Student: The target is a GNAT superfamily N-acetyltransferase from Pseudonocardiaceae: MSTVTVRRATAASADVVADMWVRAAAALARAGLDQWQYPVKLHNIHAAIAAGTCWLASDSFGAIVGTITLDQDADPEMWPPEDRPADAFYLHRMITEPAAKGVELGSALIDWSARRAVEAGRKWIRLDAWRSNPGLWKYYADRGFELVRVVPHPSGSGACFQRDATIQLGHGPTVRTAA

The starting design is a 74-residue minibinder: MTDKPPFFDDEENRAIIRGFRDVLRNGVSPAFKAIMRKVLEEIKREYPDDPELQKAIDDLLRDLETGEPPEIPR

Where do they meet?

Tutor: The site spans the target's helical Pro134, Trp137, Lys138 and Ala141, strand residues Leu147 and Val150, and loop residues Arg131, Ser132 and Pro152. The binder covers it with mostly hydrophobic side chains from two helices and nearby loops, while its Glu12 forms a salt bridge with Arg131. Residues numbered above 74 are always the target's, and mutations are always the binder's. All structures and binding effects here, however believable, are computed rather than measured.

Student: Should I prioritize Ile35Trp when choosing binders to make?

Tutor: No, predicted binding falls sharply. Ile35, on the second helix, rests against the target's Leu147. With tryptophan, no reliable complex emerges, suggesting that the double ring is too bulky here.

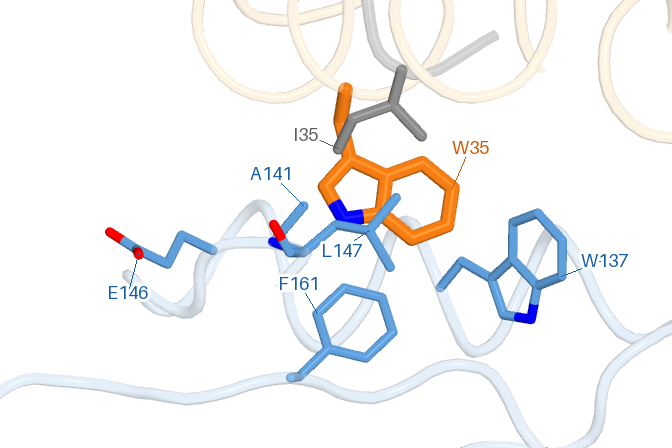
Ile35Trp near the target's Trp137, Leu147 and Phe161, with the old side chain gray, the new one orange and target residues blue. Here and below, any dashes link polar atoms that lie close in one sampled model; the text counts only contacts that most of the models share.

Student: What verdict would you give Phe20Tyr?

Tutor: Very unfavourable; modelled binding drops steeply. Phe20, on the first helix, lies against Pro134 and Trp137. One added hydroxyl leaves the binder's placement uncertain, perhaps because burying a polar group without a partner is costly.

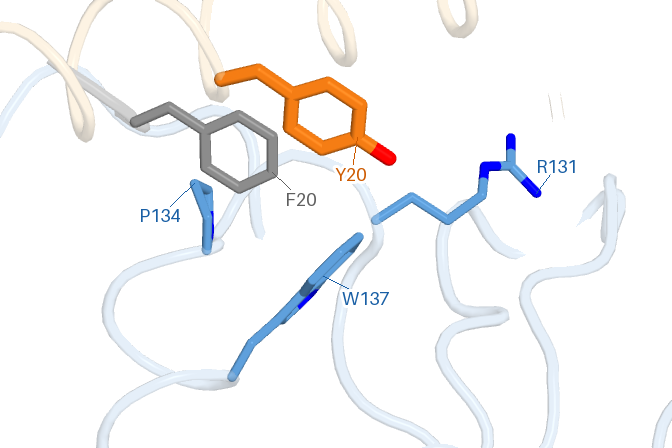
Phe20Tyr with the target's Arg131, Pro134 and Trp137.

Student: Does Phe7Glu raise, lower or preserve binding?

Tutor: It raises predicted binding, so this candidate becomes the current lead. Phe7, in the opening loop, leans on Val150, whereas glutamate only grazes Pro152, and the binder's Ile16 loses contact with Ser132. These losses don't explain the gain.

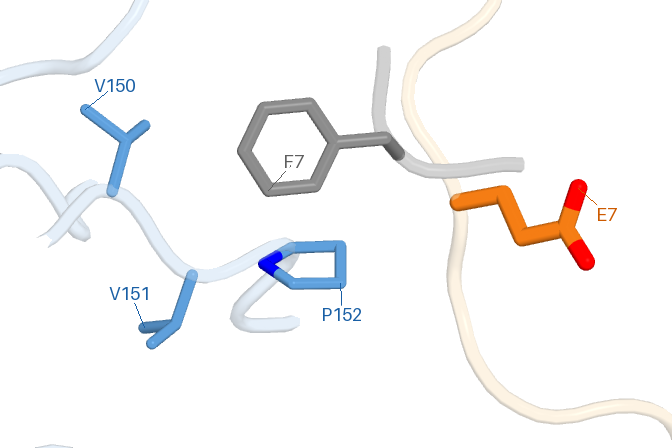
Phe7Glu with the target's Val150, Val151 and Pro152.

Student: Is adding Ala15Ile to that lead a priority?

Tutor: No, binding is expected to fall. Ala15, on the first helix, just brushes Ser132 and Pro134. Isoleucine settles against Ser132, as do the binder's Glu12 and Ile16, so more contact need not mean a better candidate.

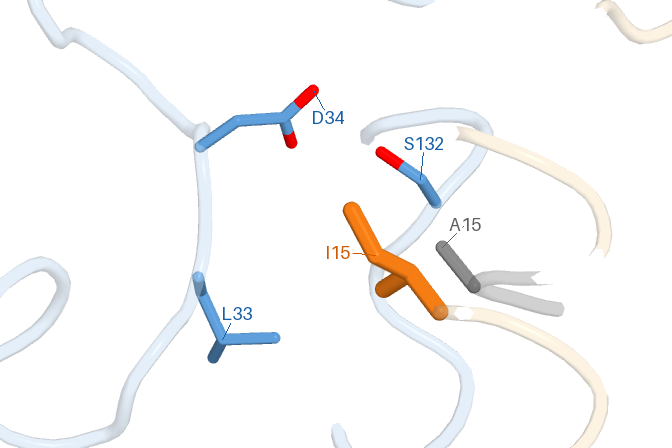
Ala15Ile with the target's Leu33, Asp34 and Ser132.

Student: How do you judge Val28Ser?

Tutor: Unfavourable; computed binding goes down. Val28, in the loop between the helices, sits against Lys138, while serine makes no lasting contact. Valine probably suits the hydrocarbon stretch of that lysine better.

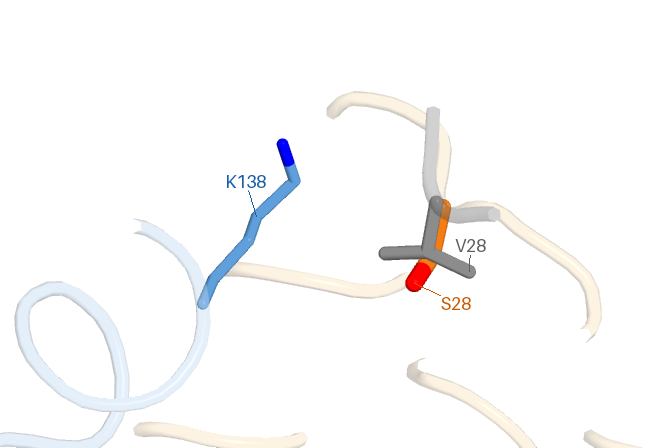
Val28Ser with the target's Lys138.

Student: Which way does Pro6Lys move binding?

Tutor: It roughly preserves predicted binding, and the lead stands. The opening loop's Pro6 touches Pro152 and lysine finds no steady partner, so that contact seems dispensable.

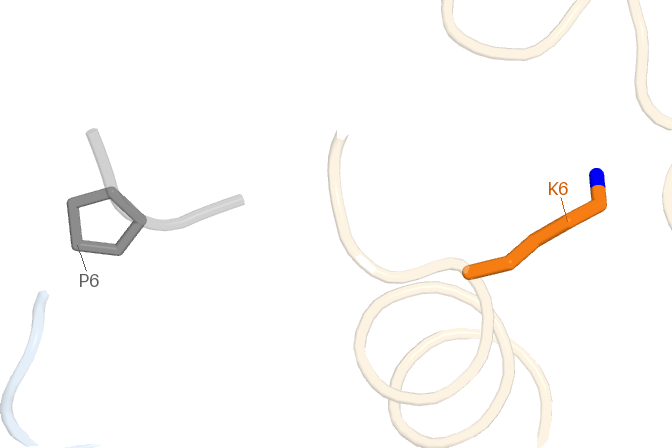
Pro6Lys, with no target residue close enough to draw.

Student: Should Ile35Phe be high on my list?

Tutor: No, expected binding falls a long way. Isoleucine's fit against Leu147 again gives way to an uncertain complex. With two aromatics faring alike, shape appears to matter as well as hydrophobicity.

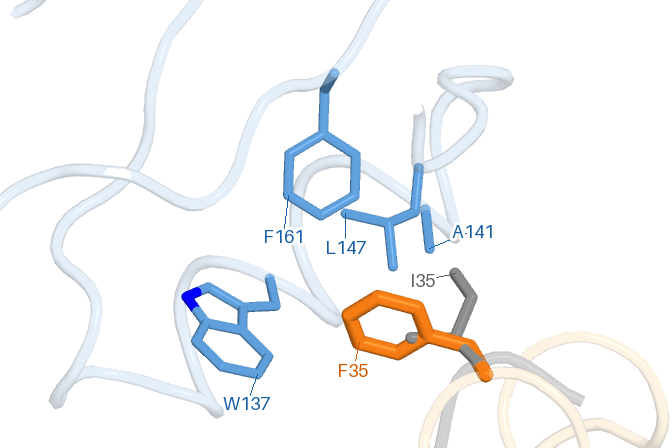
Ile35Phe with the target's Ala141, Leu147 and Phe161.

Student: What is your verdict on Val23Trp?

Tutor: Strongly unfavourable; predicted binding is far weaker. Val23, on the first helix, contacts Lys138, and tryptophan also reaches Gly135. The binder's Ser29 gains a hydrogen bond to Asp142 and Ile35 adds Ala141 and Phe161, but Val28 loses Lys138. The large ring may force an awkward shift, though the contacts alone don't explain so big a drop.

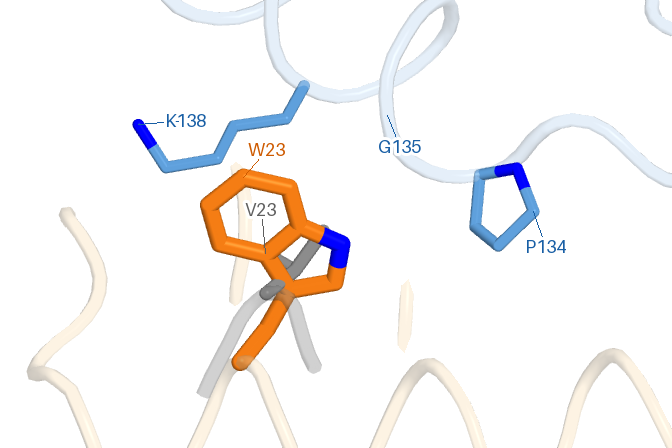
Val23Trp with the target's Pro134, Gly135 and Lys138.

Student: What does Leu24Ile do to binding?

Tutor: It lowers it in the predictions. Neither side chain at this first-helix position holds a target contact, yet the binder's Ala15 gains Ser132 and Val28 loses Lys138. Branching nearer the backbone may alter how the helix sits.

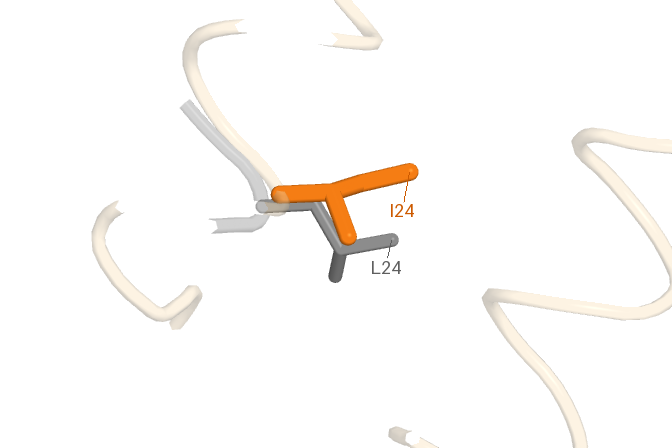
Leu24Ile, with no target residue near enough to show.

Student: Would you prioritize Phe8Gln, Glu12Asp, Ile35Lys and Lys38Leu together?

Tutor: No, modelled binding plunges. In the lead, Phe8 covers Arg131 and Val150, Glu12 pairs with Arg131, Ile35 meets Leu147, and Lys38 skims Leu147 and Val148. This candidate has no dependable placement. Making two hydrophobic contacts polar and shortening the acid could each hurt, but their effects can't be separated.

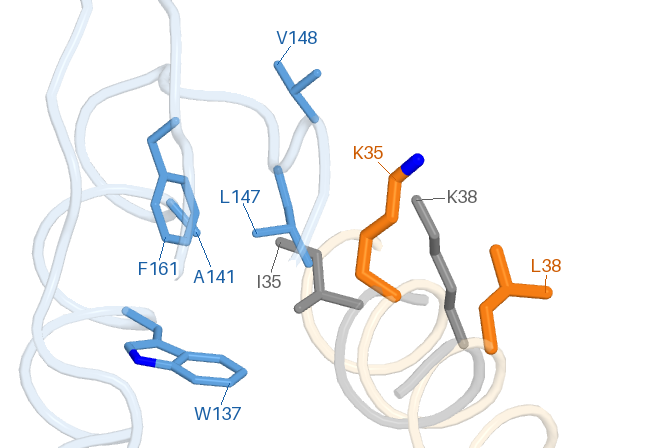
Ile35Lys and Lys38Leu with the target's Trp137, Leu147 and Val148.

Student: How would you rate Pro6Arg, Phe8Tyr, Phe32Ala and Val39Ala?

Tutor: Very unfavourable; computed binding drops heavily. On the second helix, Phe32 spans Trp137, Lys138 and Ala141, and Val39 also meets Trp137. No trustworthy complex remains, plausibly because alanines leave Trp137 uncovered, although the loop mutations beside Pro152, Arg131 and Val150 may contribute.

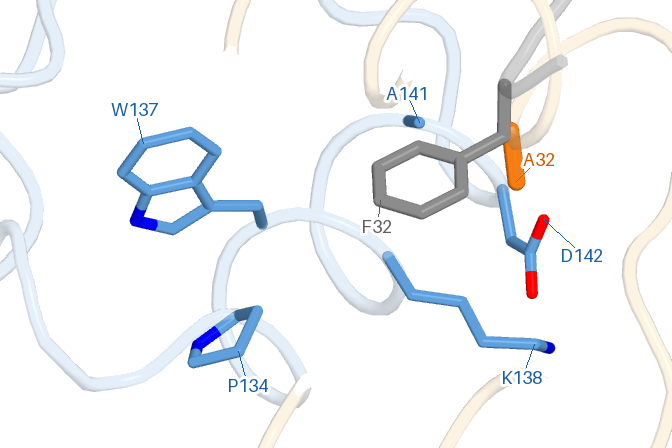
Phe32Ala with the target's Trp137, Lys138 and Ala141.

Student: Do Glu7Thr, Phe8Met, Phe20Arg and Phe32Tyr raise, lower or preserve binding?

Tutor: They greatly lower predicted binding. Glu7 hardly touches the target, but the three phenylalanines cover much of the site, and the binder now lacks a clear position. Arginine's charge against Pro134 and Trp137 is one suspect among several.

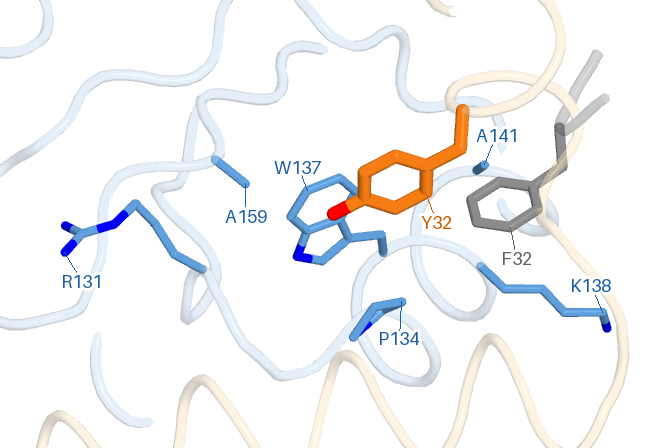
Phe32Tyr with the target's Trp137, Lys138 and Ala141.

Student: Should I make Phe8Arg, Glu12Phe, Phe20Tyr and Lys38Asp a priority?

Tutor: No, expected binding falls severely. The candidate removes the salt bridge to Arg131, puts a like charge beside that arginine and reverses the charge near Leu147 and Val148. Its complex is unresolved, as happens with Phe20Tyr alone, so the other mutations can't be judged.

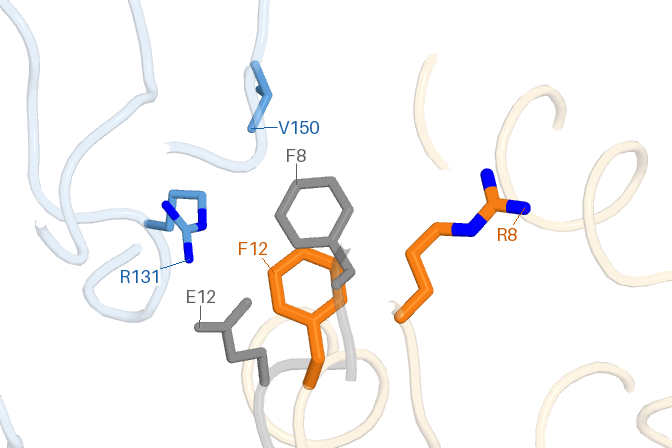
Phe8Arg and Glu12Phe with the target's Arg131 and Val150.

Student: And the verdict on Glu7Asn?

Tutor: Neutral; predicted binding is about flat, and the lead keeps Glu7. The faint touch on Pro152 disappears and the binder's Phe8 loses Val150. A negative charge at position 7 therefore seems unnecessary.

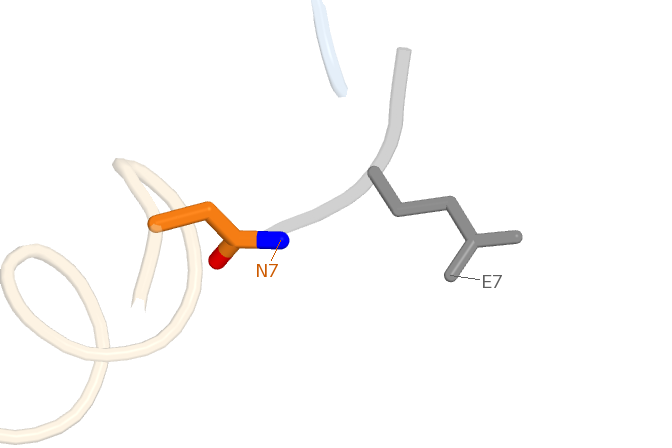
Glu7Asn, with no target residue within drawing distance.

Student: How do Pro6Ala, Phe20Tyr, Ser29Lys and Ile35Gln affect binding?

Tutor: They lower modelled binding drastically. In the lead, these positions meet Pro152, the Pro134 and Trp137 pair, Asp142 (faintly) and Leu147, respectively. No convincing arrangement replaces that one. Phe20Tyr could suffice to explain this, and a polar amide beside Leu147 may add to it.

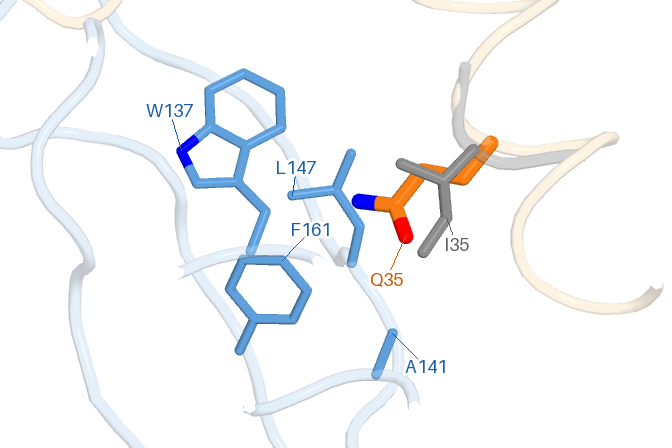
Ile35Gln with the target's Trp137, Leu147 and Phe161.

Student: Do Glu7Gln, Ala15Ile, Val23Leu and Lys38Gln together deserve priority?

Tutor: Yes, predicted binding rises, making this the current lead. Gln7 rests on Val150 where glutamate only grazes Pro152, Ile15 meets Ser132, and Leu23 keeps Lys138 while adding Pro134 and Gly135. Gln38, like lysine, only skims Leu147 and Val148. The binder's Pro5 also gains Pro152, and Phe8 reaches Trp137. Leucine may fill space without tryptophan's bulk, but no single mutation can take the credit, and Ala15Ile alone is unfavourable.

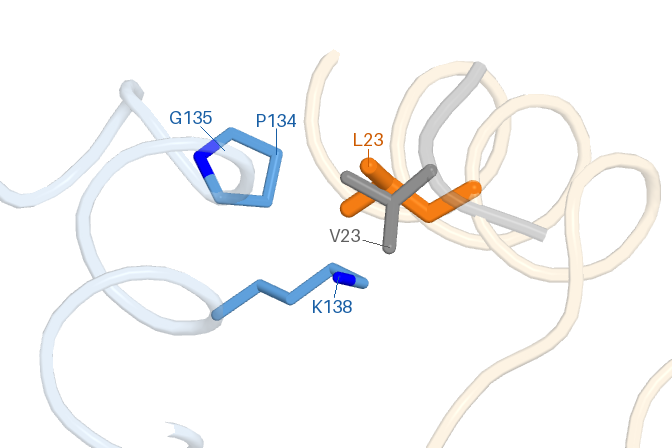
Val23Leu with the target's Pro134, Gly135 and Lys138.

Student: What verdict does Phe8Leu get against that lead?

Tutor: Unfavourable; computed binding goes down. Leucine keeps Arg131 and picks up Pro152, but gives up Trp137 and Val150. The binder's Pro5, Gln7 and Ile16 lose Pro152, Val150 and Pro134, respectively. Ile35 gains Ala141 and Gln38 hydrogen-bonds to the backbone of Leu147, apparently too little to replace the ring's reach.

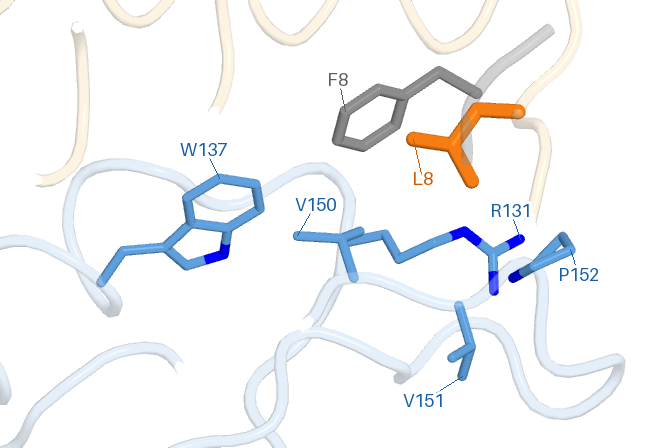
Phe8Leu with the target's Arg131, Trp137, Val150 and Pro152.

Student: Which candidate is best overall?

Tutor: The one carrying Phe7Gln, Ala15Ile, Val23Leu and Lys38Gln relative to the start. It has a confidently modelled interface and is predicted to bind far better than the starting design.

Its sequence is: MTDKPPQFDDEENRIIIRGFRDLLRNGVSPAFKAIMRQVLEEIKREYPDDPELQKAIDDLLRDLETGEPPEIPR

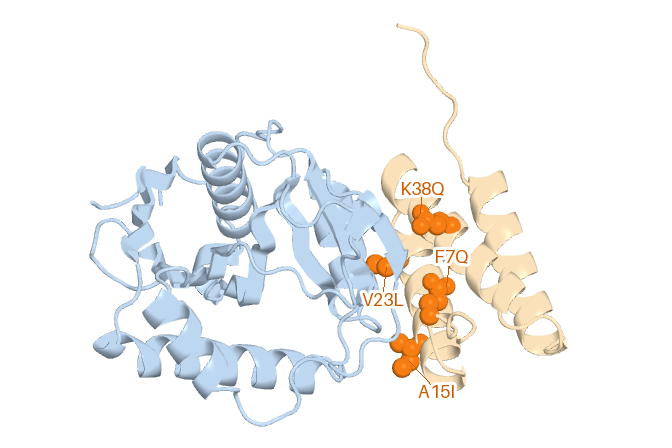
The whole final complex, with the target pale blue, the binder pale orange and side chains that differ from the start as orange spheres.

Student: So what does this target want from a binder?

Tutor: The predictions favor a closely fitted hydrophobic surface around the target's Trp137, built from the binder's Phe8, Phe20 and Phe32 with Ile16 and Val39. Around it they favor moderate aliphatic side chains: Ile35 against Leu147, and Leu23 and Val28 along Lys138. The best candidate also pairs Glu12 with Arg131 and Ser29 with Asp142, though neither is tested alone. Position 7 does better with a polar side chain than with phenylalanine, and position 6 tolerates lysine.

They argue against aromatics at 35, tryptophan at 23, tyrosine at 20, serine at 28, leucine at 8 and isoleucine at 24, and against replacing several of the central hydrophobic residues at once.